Engineer: The target is a DUF1659 domain-containing protein from Eubacteriales: MAVVSTPNASSIKVKFDHGTDLNGDRVIKTKTYSSIKSGATNDNVMSVVIALSDLQQHTLCGTNRLDNSSLSE

The starting nanobody, numbered sequentially along its chain, is: QLQLQESGPGLVKPSETLSLTCTVSGGSIFDSSYAEGWIRQPPGKGLEWIGHILHGEPGFYEPSLENRVTISVDTSKNQFSLKLSSVTAADTAVYYCARLKLDSRSHHRGQGTLVTVSS

The predicted pose of the binder on its target:
């Protein structure tokens, strides 16, 4: 009996560097973009991420893609 | 030349749905080289990204808005649209439709349309 993997929506976590706080600690804020179609290419995802980051004054410092799949028989 | 033109009601009541349409001329809306989207500017504030869709698919939405926002495409009319549900006064802004050229990462924006949320 073969296991079937069905891709679900992906999430993109985008990190922005907000500088250092008064204690000298680095402030990294993460925005999570959900409901990304699993077939969206990484190139196109990055183009959108860079475009949205250009609307903010904080430096883009990281992008992670989280894929999700359902397993069934 | 490519042009983007926003249209829709300038006044929307609280709790109702804000609905705007962007008409594209001088190019095709269903071009896989582009993502379609919306940006807004509340009075006295900077630009806020609302979302973009990739090739007519559900796409990237600003996380604080994602439960209320839908961006869709009508290829037969060469248009794409924004629906923002359950609006409040905080949603008052100038709304711009936009297209992102994915390979060059350049934006094209319309002139903007003011939408006021008021009783």
């Amino acid at each position: 009996m073969a296991v079937v993997s069905t891709p679900n929506a992906s999430s993109i976590k985008v990190k922005f560097d907000h500088g250092t706080d008064l204690n000298g600690d680095r402030v990294i804020k993460t925005k999570t973009y959900s409901s990304i179609k699993s077939g969206a290419t990484n190139d196109n995802v990055m183009s959108v991420v860079i475009a949205l980051s250009d609307l903010q004054q904080h430096t883009l410092c990281g992008t992670n893609r989280l894929d999700n799949s359902s397993l069934s028989e | 030349q490519l042009q983007l033109q926003e249209s829709g009601p300038g006044l929307v009541k609280p709790s109702e749905t804000l609905s705007l349409t962007c008409t594209v001329s001088g190019g095709s809306i269903f071009d896989s080289s582009y993502a379609e989207g919306w940006i807004r500017q509340p009075p006295g504030k900077g630009l806020e990204w609302i979302g973009h869709i990739l090739h007519g698919e559900p796409g990237f939405y600003e996380p604080s808005l994602e439960n209320r926002v839908t961006i869709s495409v009508d290829t037969s009319k060469n248009q794409f649209s924004l629906k923002l549900s359950s609006v409040t006064a905080a949603d008052t802004a100038v709304y711009y439709c936009a297209r992102l050229k994915l390979d060059s990462r350049s934006h094209h924006r319309g002139q903007g349309t003011l939408v006021t949320v008021s009783s």

Analyst: All structures and binding effects here are predicted by computation, and none is measured in a laboratory.

Engineer: What do the nanobody mutations A35L in CDR1 and L100I in CDR3 do?

Analyst: Predicted affinity decreases. In the starting binder, Leu100 rests on the target's helical Val48 and Ala51, while Ala35 has no steady partner. The mutant cannot be placed reliably, so contacts don't explain the loss.

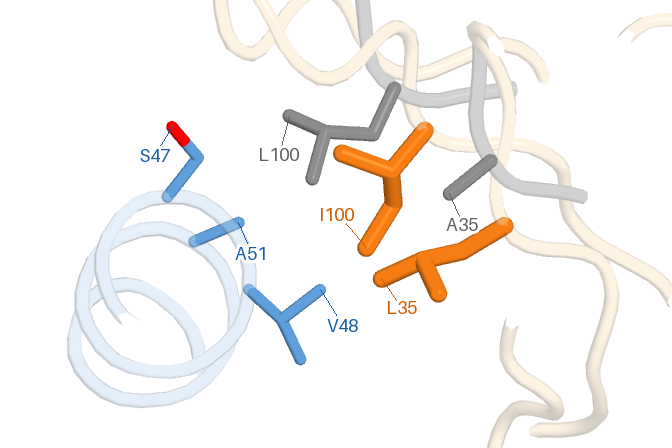
L100I and A35L beside target Ser47, Val48 and Ala51, with old side chains gray, new ones orange and target residues blue. Only one of the repeated predictions is pictured each time, with dashes for its possible hydrogen bonds; the text counts only contacts that most of the models share.

Engineer: What about E57R, F60Q and Y61F in CDR2, with L100F?

Analyst: The modelled interaction gets much weaker. Binder Phe60 covers a hydrophobic patch of target Ile12, Tyr33, Ile36, Val45 and Val48. Polar glutamine probably suits it poorly, but four residues change together and the mutant's placement is uncertain.

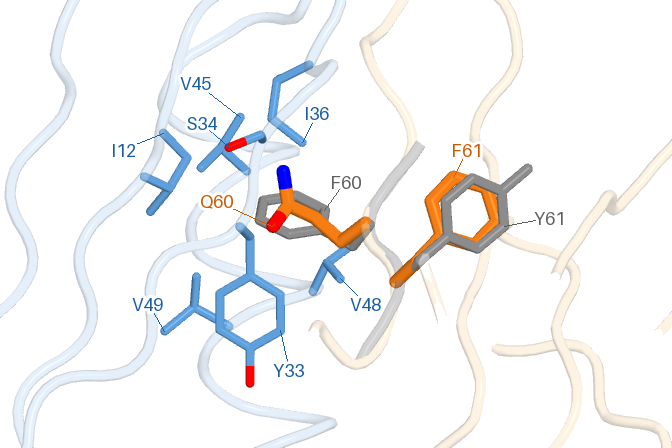
F60Q and Y61F, overlaid on the earlier pose, near target Ile12, Tyr33, Ile36 and Val48.

Engineer: And H55G with G59E, both in CDR2?

Analyst: Predicted affinity is essentially unchanged, so the starting design remains the incumbent. Glu59 adds a hydrogen bond to the backbone of target Lys37, to no evident benefit. Binder position 55 has no steady contact either way.

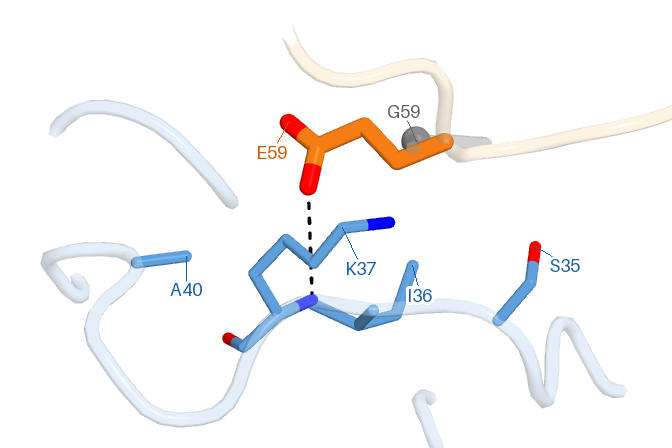
G59E beside target Ser35, Ile36, Lys37 and Ala40.

Engineer: How do A35S, L54R and F60M fare?

Analyst: This mutant is less likely to bind, by the model. Binder Leu54 lies at the edge of target Ala40, Asn44 and Val48, where a long, charged arginine may fit badly. Without a dependable structure for the mutant, that remains a guess.

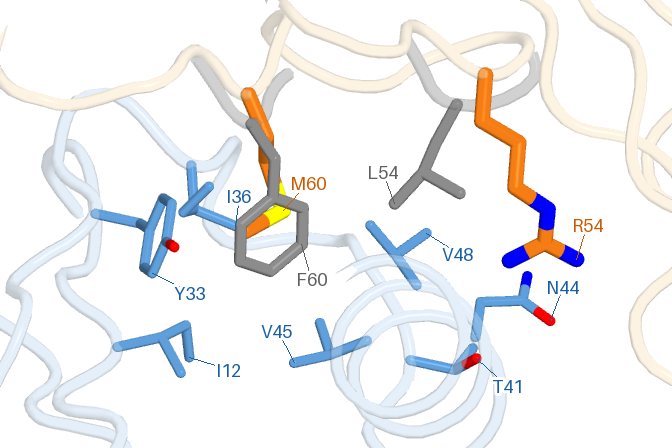
F60M and L54R, overlaid on the earlier pose, near target Tyr33, Ile36, Asn44 and Val48.

Engineer: What happens with P58G in CDR2 and L100I?

Analyst: Predicted affinity increases greatly, making this the incumbent. Ile100 keeps target Ala51 but loses Val48. Binder Glu57 trades packing against target Lys37 for hydrogen bonds to Asn44 and the backbones of Lys37 and Thr41. Replacing rigid proline with glycine plausibly lets CDR2 settle against the target's loop, though the mutations may act together.

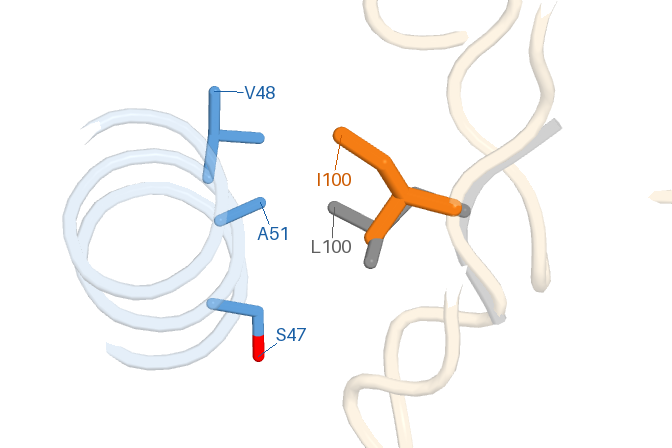
L100I beside target Ser47, Val48 and Ala51.

Engineer: Building on that, what about G59F, with H107V in CDR3?

Analyst: The modelled interaction gets weaker. Phe59 preserves glycine's backbone hydrogen bond with target Ser35, but Val107 only grazes target Ala51, which histidine lies against. Binder Trp49 also loses Ala51, so poorer coverage of the helix may outweigh the packing gained elsewhere.

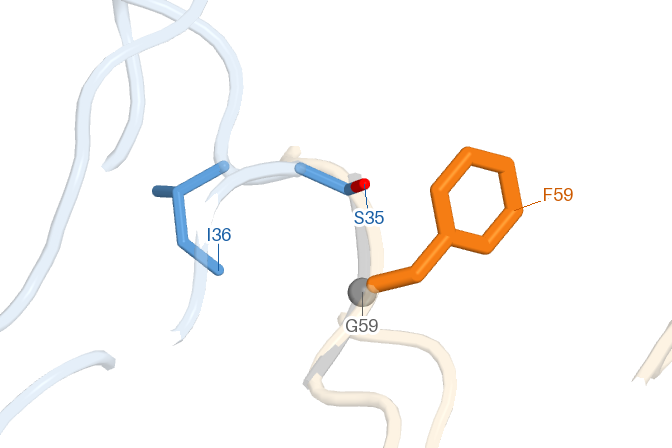
G59F beside target Ser35 and Ile36.

Engineer: And G58P, G59P and F60L together?

Analyst: Predicted affinity decreases sharply, and the binder shifts. Proline has no backbone NH to donate, and position 59 loses its hydrogen bond with target Ser35. Leu60 sits toward target Ala40 and Asn44, leaving Ile12, Tyr33 and Ile36. Consecutive prolines probably constrain CDR2 unfavorably.

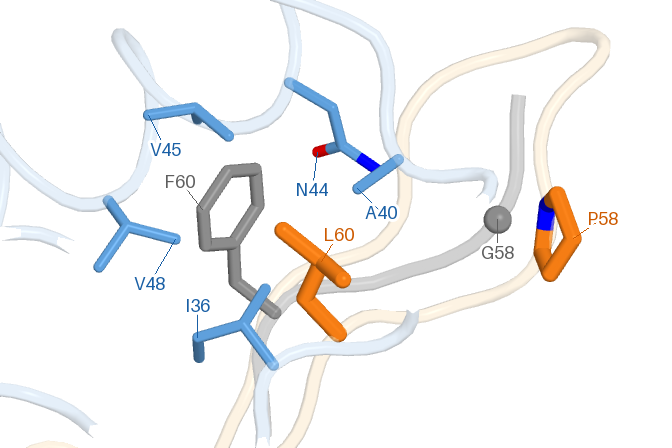
F60L and G58P, with the old binder overlaid on the new pose, near target Ala40, Asn44, Val45 and Val48.

Engineer: What comes of A35L and E36Y in CDR1, plus F60M?

Analyst: The modelled interaction gets stronger, and this becomes the incumbent. Leu35 reaches target Asn44, which alanine does not. Flexible, nonpolar Met60 covers less than phenylalanine but retains target Ile12, Tyr33, Ile36 and Val48. Tyr36 has no steady target partner. A35L and F60M both appear in earlier losing mutants, so their surroundings may matter.

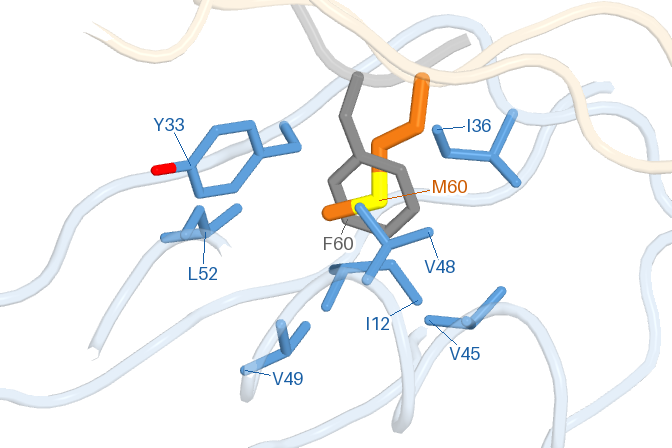
F60M among target Ile12, Tyr33, Ile36, Val48 and Leu52.

Engineer: From there, what do H55G, G56E and G59E do, with D103R in CDR3?

Analyst: Predicted affinity increases, and all four carry forward. Whereas Asp103 has no stable contact, Arg103 forms a salt bridge with target Asp43 and a backbone hydrogen bond to Ser47. The mutated CDR2 residues touch little, but neighboring Leu54 now nestles against target Ala40, Val45 and Val48. Either the charge pairing or that packing could contribute.

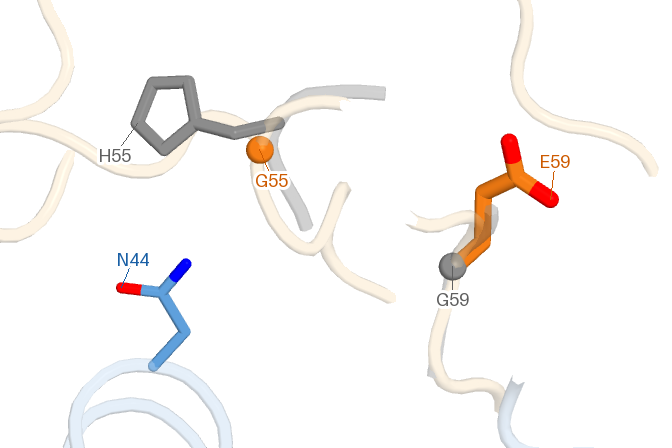
G59E and H55G near target Asn44.

Engineer: How does the new incumbent take L54I, Y61D and I100V?

Analyst: It becomes far less likely to bind, by the model. The binder repositions, and Ile54 loses all of leucine's packing. Val100 slides from target Ser47 and Val48 toward Leu55, keeping Ala51. Side-chain shape may matter at both sites, though the new charge at binder position 61 could also contribute.

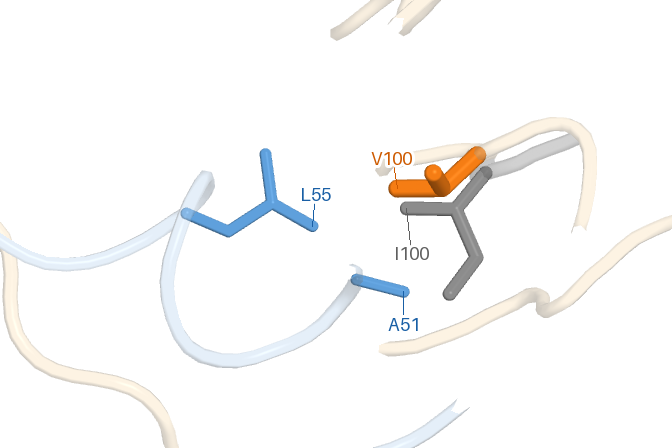
I100V, with the old binder overlaid on the new pose, beside target Ala51 and Leu55.

Engineer: What about L35S, E57G and M60L?

Analyst: The modelled interaction gets much weaker. Ser35 gives up target Asn44, and Gly57 loses glutamate's snug contact with target Gly39 and Ala40, suggesting that both are too small. Leu60 meets the same target residues as methionine, so contacts reveal little about its role.

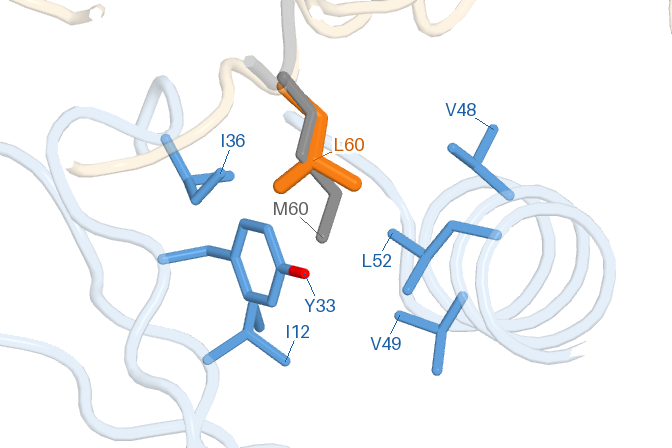
M60L among target Tyr33, Ile36 and Val48.

Engineer: And L35I with M60Q?

Analyst: There is a large decrease in predicted affinity, and no trustworthy arrangement of the complex emerges. Glutamine is about methionine's size, but would bring a polar amide against target Tyr33, Ile36 and Val48. That reading fits the earlier Gln60 mutant, although neither isolates the mutation.

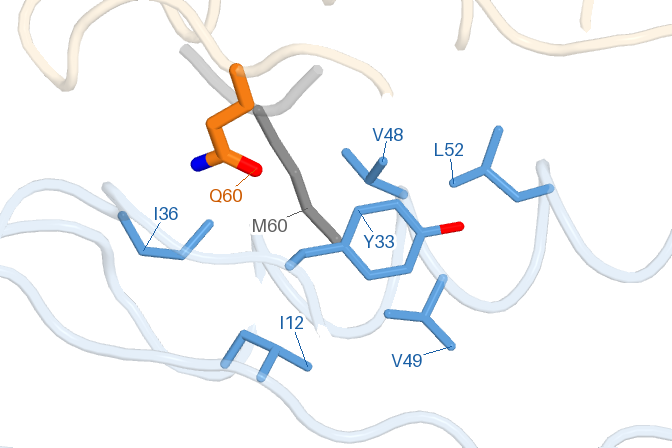
M60Q among target Ile12, Tyr33, Ile36 and Val48.

Engineer: What do G58N, L102V and R103K give?

Analyst: The modelled interaction holds about level, and the incumbent stays. Asn58 gains a hydrogen bond to the backbone of target Lys37, while Val102 meets target Asp43 instead of Asn44. Lys103 keeps the backbone bond to target Ser47 but touches Asp43 without a salt bridge. Gains and losses may cancel.

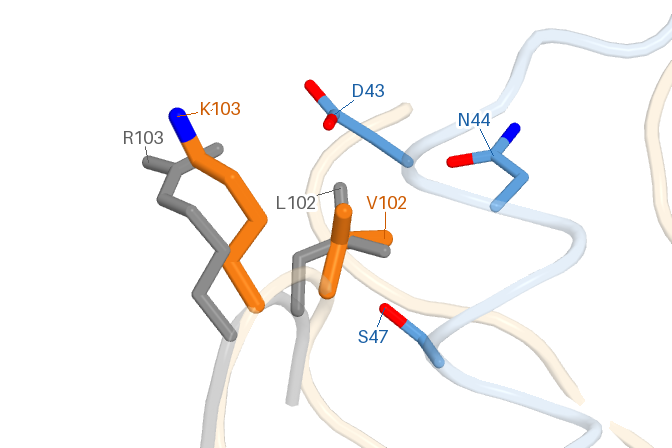
R103K and L102V beside target Asp43, Asn44 and Ser47.

Engineer: How about M60F with Y61M?

Analyst: Predicted affinity decreases steeply. Phe60 touches more of the hydrophobic patch, yet binder Leu35 loses target Asn44, and binder Leu54 loses Ala40 and Asn44. The rigid ring may disturb nearby packing in this design. Binder position 61 only skims target Tyr33 either way, but its mutation could share responsibility.

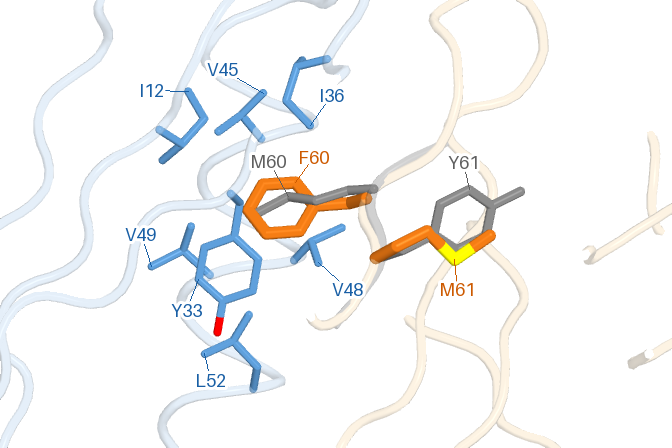
M60F and Y61M near target Ile12, Tyr33, Ile36, Val48 and Leu52.

Engineer: What follows from L35A and I100F?

Analyst: By the model, this mutant is much less likely to bind. Ala35 falls short of target Asn44, and Phe100 keeps target Ala51 while losing Ser47 and Val48. Binder Trp49 and His52 also lose Val48, so a bulky ring may fit this helix face poorly.

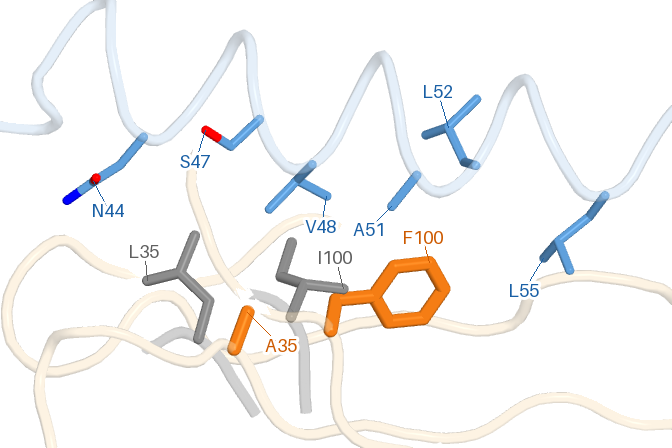
I100F and L35A beside target Asn44, Ser47, Val48 and Ala51.

Engineer: And L54Q, G55M, G58S and L102I?

Analyst: The modelled interaction gets far weaker. Binder Leu54 sits among target Ala40, Asn44, Val45 and Val48, a largely nonpolar spot that may disfavor glutamine. Replacing the glycines could also stiffen CDR2. The mutant's position is too uncertain to check either idea.

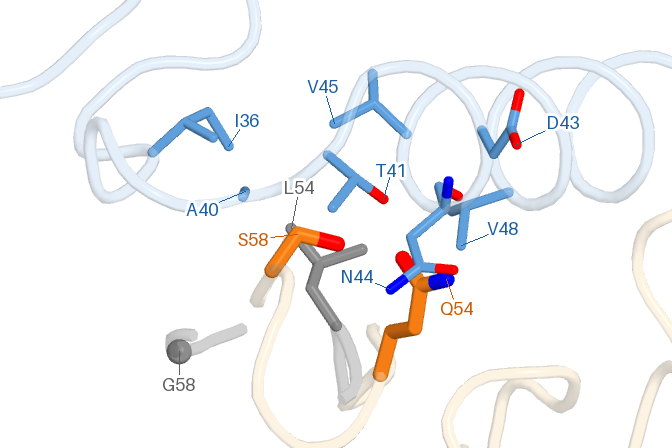
L54Q and G58S, overlaid on the earlier pose, near target Ala40, Asn44, Val45 and Val48.

Engineer: What about I100F with R105Q, both in CDR3?

Analyst: Predicted affinity decreases. Phe100 again loses target Ser47 and Val48. Gln105 lies against target Ile50 and Asp54 but, being neutral, cannot keep arginine's salt bridge with Asp54. Either loss could be responsible.

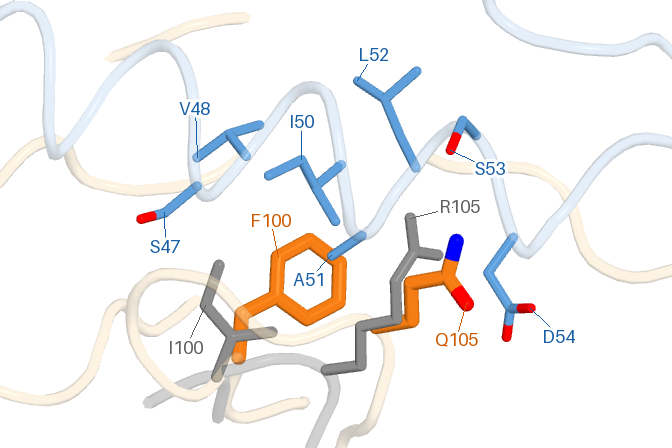
I100F and R105Q beside target Val48, Ile50, Ala51 and Asp54.

Engineer: What do L35S and E57G do by themselves?

Analyst: The modelled interaction gets weaker. Packing by these positions against target Asn44, Gly39 and Ala40 fades again. The decline is smaller than when M60L accompanies the same pair, which suggests that methionine suits binder position 60 better than leucine in that setting.

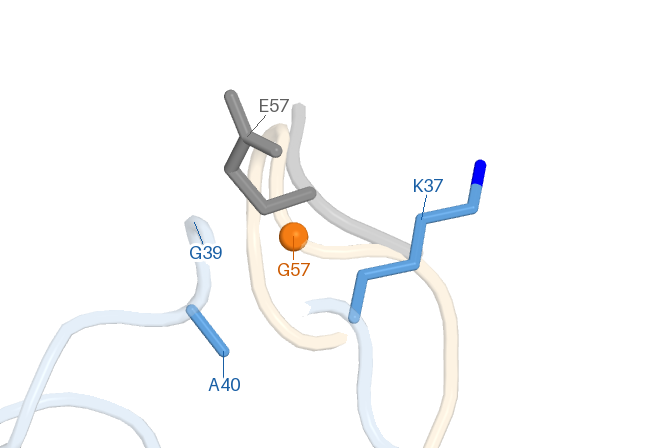
E57G beside target Lys37, Gly39 and Ala40.

Engineer: And L35T with E56G?

Analyst: Binding is much less likely, by the model. Shorter Thr35 merely brushes target Asn44 and Val48, and binder Ile100 loses target Ser47. Binder position 56 has no steady contact before or after, so losing leucine's reach is the more visible explanation, though glycine could alter the loop.

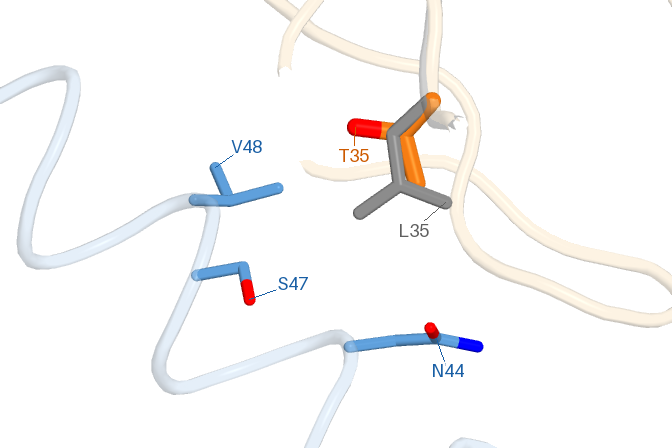
L35T beside target Asn44, Ser47 and Val48.

Engineer: Which design comes out best overall?

Analyst: The incumbent carrying A35L, E36Y, H55G, G56E, P58G, G59E, F60M, L100I and D103R. Its predicted affinity is far above the starting design's, and its interface is modelled with confidence.

Its sequence is: QLQLQESGPGLVKPSETLSLTCTVSGGSIFDSSYLYGWIRQPPGKGLEWIGHILGEEGEMYEPSLENRVTISVDTSKNQFSLKLSSVTAADTAVYYCARIKLRSRSHHRGQGTLVTVSS

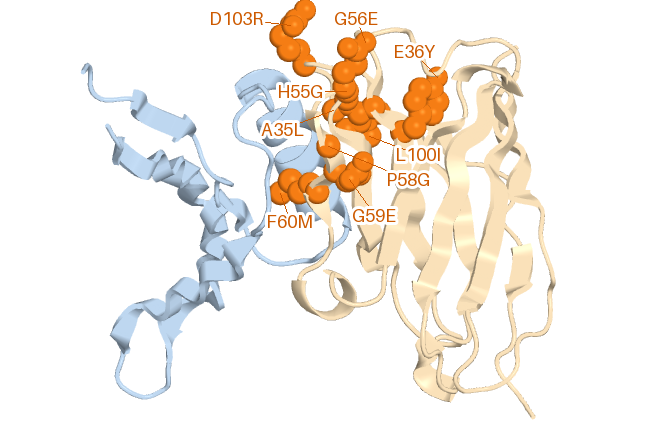
The whole final complex, with the target pale blue, the binder pale orange and side chains that differ from the start as orange spheres.

Engineer: What does this target want from a binder?

Analyst: The predictions favor well-fitted nonpolar side chains around target Val48: Leu54 toward the target's Ala40 and Val45, Met60 toward its Tyr33 and Ile36, Ile100 toward its Ser47 and Ala51, and Leu35 reaching its Asn44. The unmutated framework adds Trp49 and Leu47 against target Leu55, and Pro63 against target Tyr33.

Around that core they favor complementary charges, with binder Arg103, Arg105 and Glu62 pairing with target Asp43, Asp54 and Lys31, respectively. In CDR2, they favor Glu57 against the target's loop and glycine at position 58, where asparagine also appears tolerated.

They disfavor designs with glutamine or leucine at binder position 60, polar residues at 54, prolines at 58 and 59, phenylalanine at 100, or a shorter side chain at 35 once leucine is established there. Because the mutations come in groups, these preferences are inferences, and each may depend on its neighbors.